The binder covers a mostly helical surface of the anti-sigma F factor antagonist from Bacillota, where leucines, glycines and serines lie beside several arginines. It is a nanobody, with loops CDR1, CDR2 and CDR3 on a supporting framework. All structures and binding changes here come from computation, and none from measurement.

Target sequence: MDIATQIVGDILIVKLIGELDMHSVPGFRDKIIKVMDNNLLKHLVLNLKEVRFIDSSGLGAILGRYRYLNKKGGRVLLVGLKPQVAKIFKMAGILKIMKVYDSEKLAVQELDEGGLKNA

Starting nanobody: QVQLVESGGGLVQAGGSLRLSCAASRSVPIIFLMGWYRQAPGKQRELVADIEEDGYAEYADSVKGRFTIARDNAKNTAYLQMNSLKPEDTAVYYCNALVALGGLRQLWGQGTQVTVSS

Modelled complex:
Amino acid sequence: MDIATQIVGDILIVKLIGELDMHSVPGFRDKIIKVMDNNLLKHLVLNLKEVRFIDSSGLGAILGRYRYLNKKGGRVLLVGLKPQVAKIFKMAGILKIMKVYDSEKLAVQELDEGGLKNA
Amino acid sequence: QVQLVESGGGLVQAGGSLRLSCAASRSVPIIFLMGWYRQAPGKQRELVADIEEDGYAEYADSVKGRFTIARDNAKNTAYLQMNSLKPEDTAVYYCNALVALGGLRQLWGQGTQVTVSS
Repeated sequence: MDIATQIVGDILIVKLIGELDMHSVPGFRDKIIKVMDNNLLKHLVLNLKEVRFIDSSGLGAILGRYRYLNKKGGRVLLVGLKPQVAKIFKMAGILKIMKVYDSEKLAVQELDEGGLKNA
Repeated sequence: QVQLVESGGGLVQAGGSLRLSCAASRSVPIIFLMGWYRQAPGKQRELVADIEEDGYAEYADSVKGRFTIARDNAKNTAYLQMNSLKPEDTAVYYCNALVALGGLRQLWGQGTQVTVSS
């Protein structure tokens, strides 16, 4: 699994390539926590367009970040899901609590419009 | 139906320890997160600790270094070891699990009173 990060304001954008599973979850989680804590970031945008597979550990890691950030008033937004991954997210009910956007730009715009000015 | 069965609360003197347990009443296909929330009178329910399937745990700042959460996936059980208890830890502690059960669901225990006397 390859991971690339970008910071826009108080938003961490994470691009993942490959599989998010029992093997890759620790690296994924550690990277996000370190970057967000070191830069005092509030929101997370997960770009999953190039993710081929996610198992229960992967879903749990995403849900763990969702719960942690929500505790601090932060949000987790998703960008792009391959059809097989989208089916897994829908069946697990994750799409009821996390919206999927077509692009990182649209996800960032949602965070700017959705209440960042009210904090 | 799946219930979370809690045990281990009670009355303890400041500086003492308690161990909470929480088990699912039957097998659940996937438990993403297990953990505890607590609620003191007149306050909002707050997350105390949770633990992912692989054993990664997160804690509220107020309990770090004093509380330890652990999980036994084979038994669908989580444990909260509470050490160096303070009067401000007094609350009802609610076990919580985030599960896949016909969709994403949050399960709650009935709550366990923890009282820490001066």

Residues are numbered sequentially along each chain, without an antibody numbering scheme. Each trial mutates the incumbent, the best design so far, and is compared with it.

Problem 1. The binder's Leu98, in CDR3, rests against the target's Leu63. What does L98Y do?

Solution. The variant is expected to be a weaker binder. Tyr98 lies against the target's Arg67 instead, while the binder's Phe32 and Tyr37 pick up contacts with Ser56 and Arg67, respectively. These gains apparently do not repay the lost hydrophobic pairing of leucines.

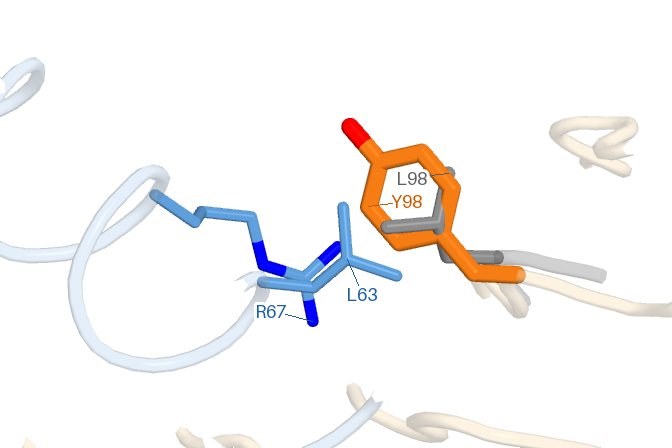
L98Y beside Leu63 and Arg67, with the old side chain gray, the new one orange and target residues blue. In every panel, a dashed line is a polar contact in that particular model; only those that persist from model to model count as bonds in the text.

Problem 2. The binder's Leu33 (CDR1) contacts the target's Gly64 and Arg67. In CDR2, Glu53 hydrogen-bonds to the target's Ser56, and Tyr56 lies against its Arg29 and Ile33. How do L33Y, E53D and Y56V fare together?

Solution. Predicted affinity falls sharply, and no reliable binding geometry emerges. Crowding at 33, shorter reach at 53 or the missing ring at 56 could each contribute, but the trial cannot separate them.

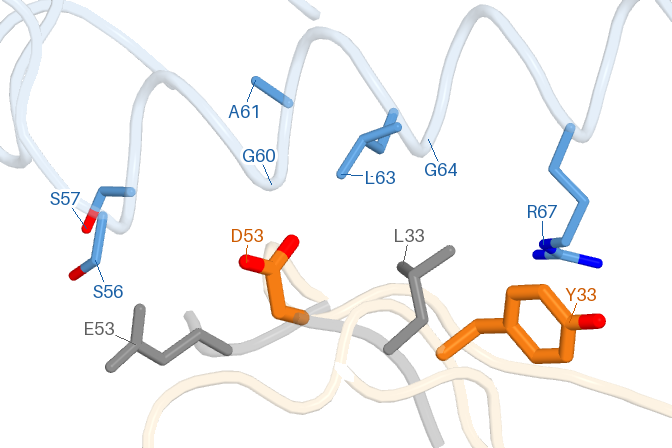
L33Y and E53D, with target residues including Ser56, Gly64 and Arg67.

Problem 3. L33I changes only the branching of the binder leucine that meets the target's Gly64 and Arg67. Does that matter?

Solution. It comes out ahead in the prediction, and L33I enters the incumbent. The new isoleucine merely grazes the target's Gly60, Leu63, Gly64 and Arg67. Arg67 also changes binder partners, losing a salt bridge with Asp50 and gaining a hydrogen bond with framework Tyr37. The benefit may lie in how isoleucine lets this arginine settle.

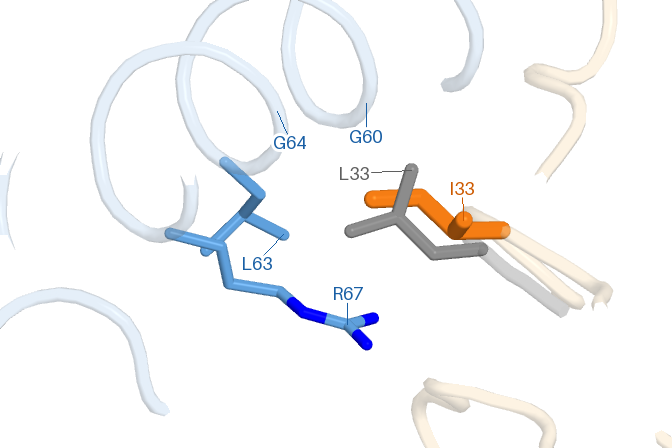
L33I with the target's Gly60, Leu63, Gly64 and Arg67.

Problem 4. The binder's Tyr56 covers the target's Arg29 and Ile33. What follows from Y56E, which puts a negative charge there?

Solution. The variant underperforms badly in silico and cannot be placed on the target with confidence. Glutamate could in principle pair with arginine, but it probably cannot replace a broad ring lying over isoleucine and the arginine's hydrocarbon stem.

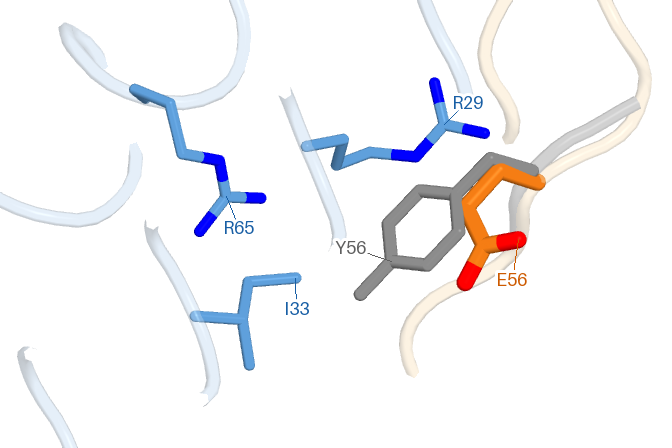
Y56E with the target's Arg29, Ile33 and Arg65.

Problem 5. Y56W gives the binder a larger ring where its tyrosine meets the target's Arg29 and Ile33. How does it compare?

Solution. Predicted affinity is essentially unchanged, so tyrosine stays. Trp56 keeps those contacts and also reaches the target's Arg65. An aromatic face seems to be what this spot needs, with no evident reward for extra area.

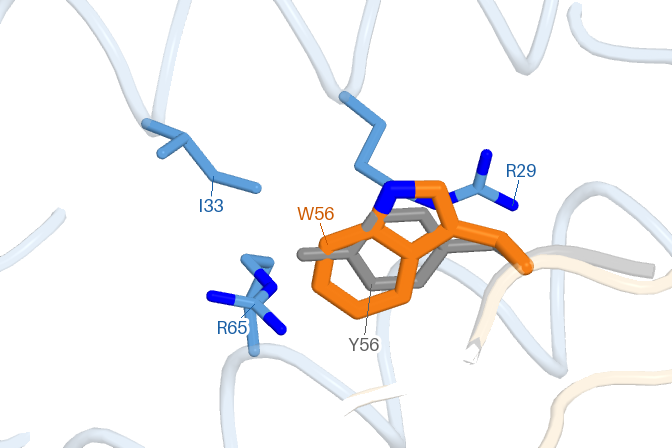
Y56W with the target's Arg29, Ile33 and Arg65.

Problem 6. In CDR3, Leu98 contacts the target's Leu63, and Gly103 brushes its Met91 and Ala92. The binder's Leu104 nestles against Leu63, Gly93 and Ile97 and makes a backbone-to-backbone hydrogen bond with Ala92. What happens with L98F, G103R and L104P combined?

Solution. The design comes out far behind in the prediction, with no dependable pose. Proline is a plausible culprit, since it restricts the backbone and has no amide hydrogen to donate, but either added bulky side chain could share the blame.

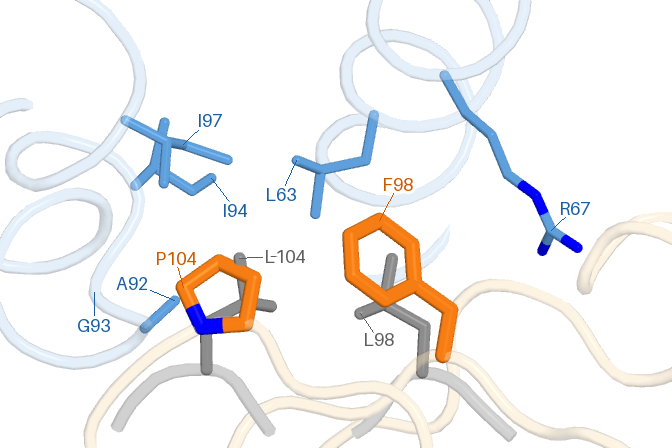
L104P and L98F, with target residues including Leu63, Ala92 and Ile97.

Problem 7. The binder's Ile30 (CDR1) touches the target's Ser56, and Glu53 hydrogen-bonds to Ser56 and the backbone of Ser57. The binder's Glu58 (CDR2) forms a salt bridge with the target's Arg65. What is the joint effect of I30V, E53I and E58K?

Solution. Predicted affinity rises, and all three mutations join the incumbent. Val30 still touches Ser56, Ile53 sits against both serines, and Lys58 puts a positive charge near the likewise positive Arg65. Nonpolar packing at 53 might outweigh that repulsion, though no mutation can be credited individually. The old salt bridge appears dispensable in this combination.

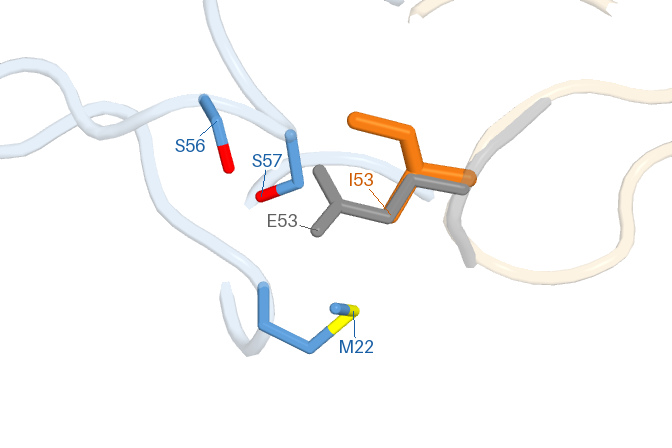
E53I with the target's Met22, Ser56 and Ser57.

Problem 8. The binder's Arg105, in CDR3, has no consistent contact with the target. What does R105H change?

Solution. The two designs are about level in silico, and arginine is retained. His105 makes no lasting contact either, which probably explains the indifference.

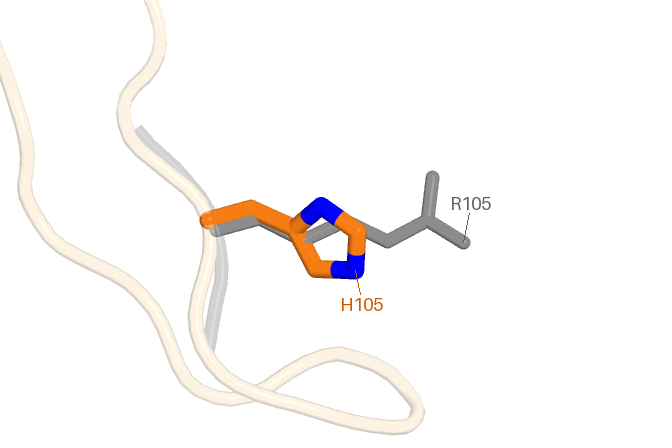
R105H, with no target residue near enough to be drawn.

Problem 9. The binder's Phe32, in CDR1, sits on the target's Leu59, Gly60 and Leu63. How does the flexible, still hydrophobic side chain of F32M perform?

Solution. A much weaker binder is expected. Met32 touches the same residues, and the binder's Ala100 even gains contact with the target's Ala92, so the contacts alone do not explain the drop. Glycine leaves a flat opening on a helix, which a rigid ring may fill better than a thin chain.

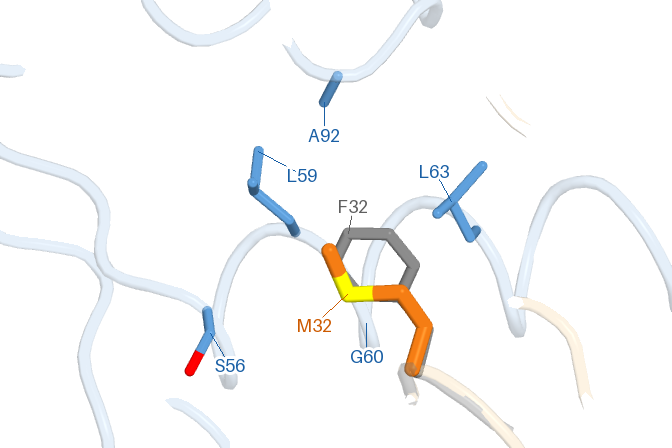
F32M with target residues including Leu59, Gly60 and Leu63.

Problem 10. The binder's Ile33 skims the target helix from Gly60 to Arg67, Lys58 is near the target's Arg65, and Gly103 lightly touches its Met91 and Ala92. What results from I33P, K58L and G103K together?

Solution. Predicted affinity drops steeply, and the binder's placement becomes uncertain. Proline may distort the backbone at 33, or lysine may not suit a turn built on glycine. Any benefit from removing the charge at 58 is hidden.

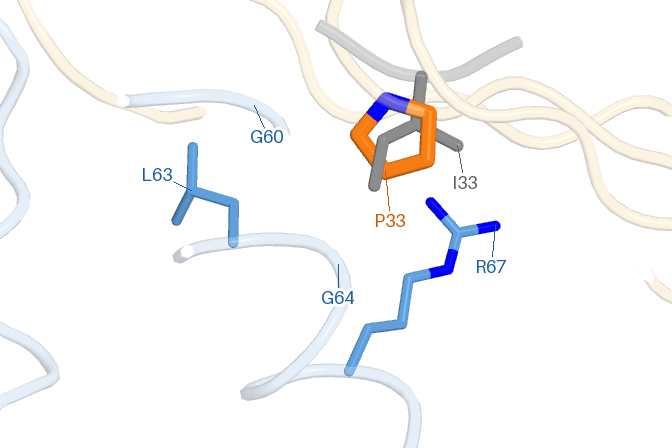
I33P with the target's Gly60, Leu63, Gly64 and Arg67.

Problem 11. I33T keeps the branching of the binder's Ile33, which lightly meets the target's Gly60, Leu63, Gly64 and Arg67, but makes it smaller and polar. What is the result?

Solution. The variant trails the incumbent by a wide margin in the prediction. Thr33 grazes only Arg67. The binder's Leu98 now contacts that arginine, but Tyr37 loses its hydrogen bond to it, and Tyr56 leaves the target's Ile33. Nonpolar bulk at binder position 33 seems to hold neighboring contacts in place.

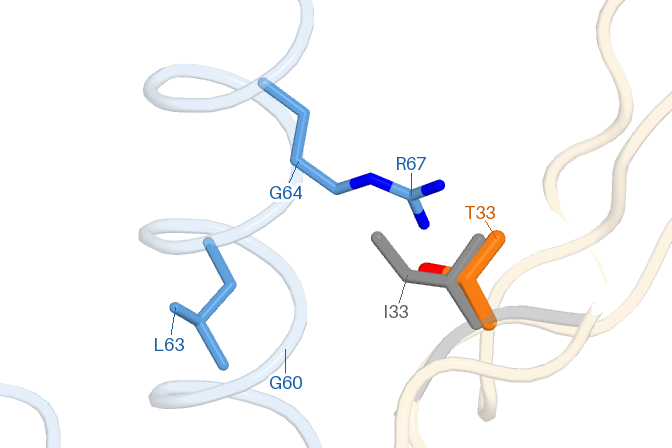
I33T with the target's Gly60, Leu63, Gly64 and Arg67.

Problem 12. F32V puts a short, branched side chain where the binder's ring lies on the target's Leu59, Gly60 and Leu63. How does it fare?

Solution. It underperforms severely in silico, yielding no trustworthy complex. Valine is probably too short to cover the glycine and its neighboring leucines. As with methionine, being hydrophobic appears insufficient.

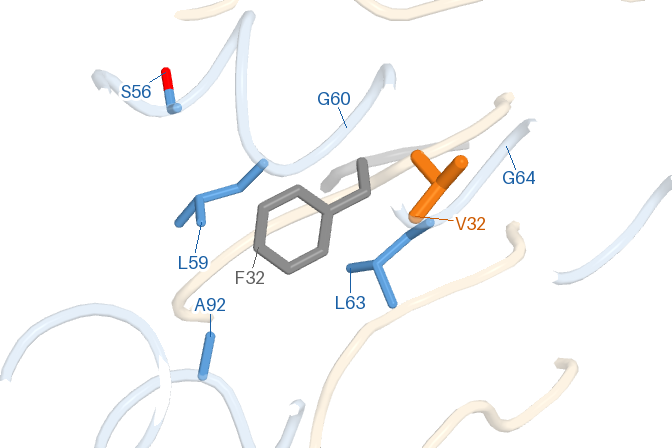
F32V with target residues including Leu59, Gly60 and Leu63.

Problem 13. Y56R places a long, positive side chain where the binder's tyrosine contacts the target's Arg29 and Ile33. What is predicted?

Solution. The variant is expected to bind far more weakly. The nanobody adopts a different pose, with Arg56 near the like charge of the target's Arg67. Repulsion may contribute, but since glutamate also fares poorly here, losing the aromatic ring is the likelier shared cause.

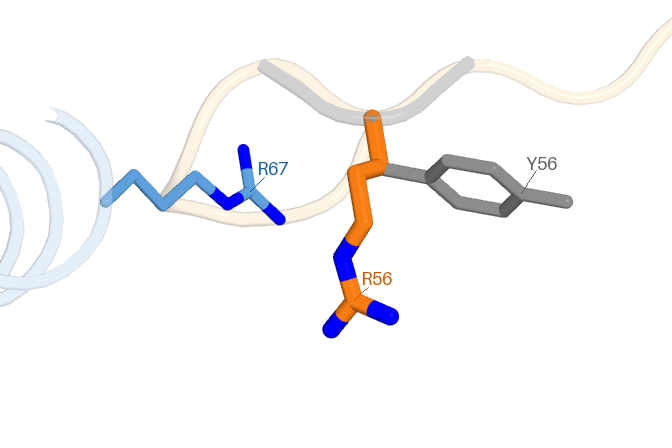
Y56R near the target's Arg67, with the old binder overlaid on the variant's pose.

Problem 14. The binder's Phe32 covers the target's Leu59, Gly60 and Leu63, while Glu52 (CDR2) forms salt bridges with its Arg29 and Arg65. The binder's Leu104 contacts Leu63, Gly93 and Ile97 and bonds to the Ala92 backbone. What do F32Y, E52W and L104N do together?

Solution. They come out well behind in the prediction, and no convincing pose is found. The set brings polar groups to hydrophobic sites and removes an acid that pairs with arginines. Each change could be costly, but their shares are unknown.

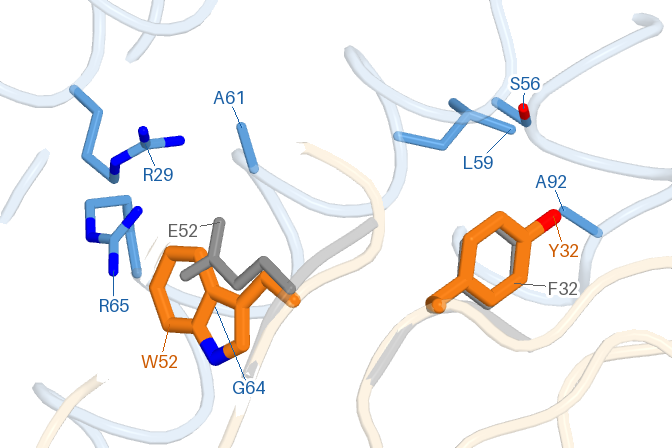
E52W and F32Y, overlaid on the incumbent's pose, with target residues including Arg29, Leu59 and Arg65.

Problem 15. The binder's Ile33 makes glancing contact with the target's Gly60, Leu63, Gly64 and Arg67. What does the longer, charged side chain of I33K bring?

Solution. Predicted affinity falls a long way, leaving the binding mode unresolved. Lysine would put a positive charge in a largely nonpolar spot beside Arg67, which probably makes it hard to bury.

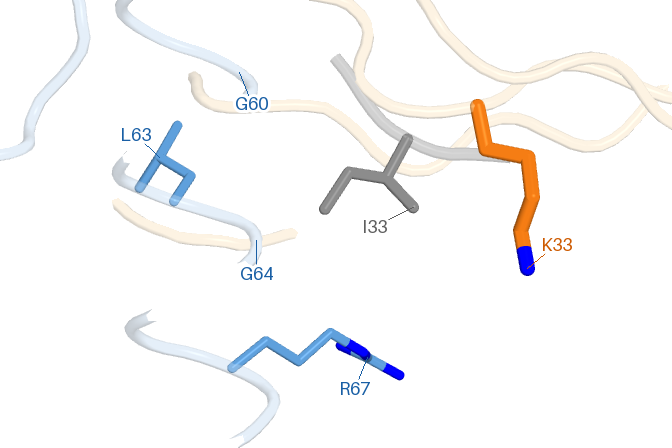
I33K with the target's Gly60, Leu63, Gly64 and Arg67.

Problem 16. F32W enlarges the binder ring that rests on the target's Leu59, Gly60 and Leu63. How does it compare with the incumbent?

Solution. It underperforms in silico, though less drastically than methionine or valine. Trp32 keeps the old contacts and adds the target's Ser56, and the binder's Ile33 presses on Arg67. However, the binder's Val30 loses Ser56, and Ile53 loses Ser56 and Ser57. A ring seems to suit the site, but this one apparently displaces its neighbors.

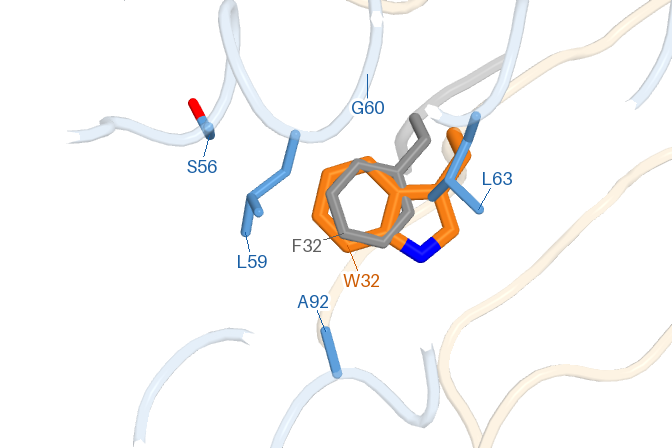
F32W with target residues including Ser56, Leu59, Gly60 and Leu63.

Problem 17. The binder's Ala100, in CDR3, has no persistent contact with the target. What does the longer, polar side chain of A100Q do?

Solution. The variant outperforms the incumbent in silico and replaces it. Gln100 lies against the target's Ala92. Its extra length probably bridges a gap that alanine leaves at the edge of the interface.

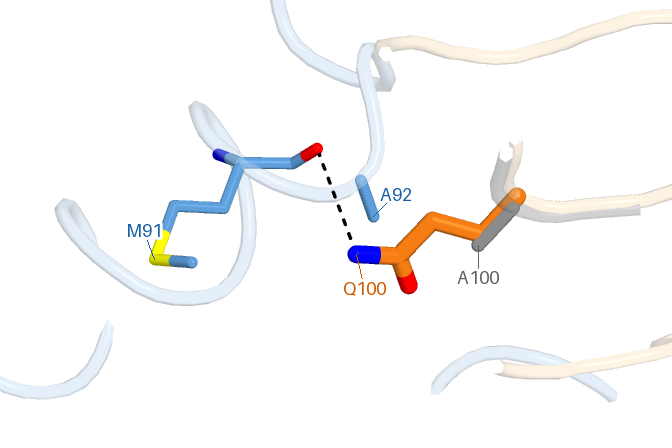
A100Q with the target's Met91 and Ala92.

The best design overall carries I30V, L33I, E53I, E58K and A100Q. It comes out far ahead of the starting nanobody in the prediction, and its interface is modelled with confidence.

Final nanobody: QVQLVESGGGLVQAGGSLRLSCAASRSVPVIFIMGWYRQAPGKQRELVADIEIDGYAKYADSVKGRFTIARDNAKNTAYLQMNSLKPEDTAVYYCNALVQLGGLRQLWGQGTQVTVSS

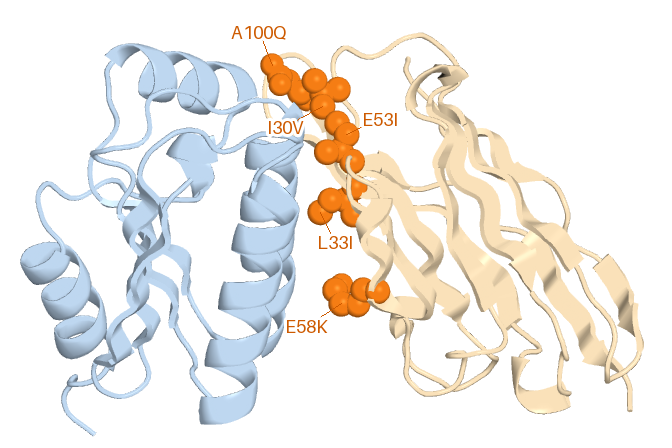
The whole final complex, with the target pale blue, the binder pale orange and side chains that differ from the start as orange spheres.

The predictions favor a binder that fits closely over the target's Leu59, Gly60 and Leu63. That means phenylalanine at binder position 32, isoleucine at 33 and leucine at 98. The binder's Leu104 extends this hydrophobic cover to Gly93 and Ile97 and bonds to the Ala92 backbone, although it is never mutated alone. Glutamine at 100 adds contact with Ala92.

Around this center, the predictions favor tyrosine or tryptophan at binder position 56, over the target's Arg29 and Ile33. In the final model, the binder's Glu52 pairs with Arg29 and Arg65, Asp54 pairs with Arg29, and Tyr37 and Asn96 hydrogen-bond to Arg67, though none is tested singly. The binder's Val30 and Ile53 cover the area around the target's Ser56 and are favored only as a set with Lys58.

The predictions argue against a nonaromatic or oversized side chain at binder position 32, a polar or charged one at 33, either charge at 56, and tyrosine at 98. On this surface, they appear to reward a matching shape more than added bulk or extra contacts.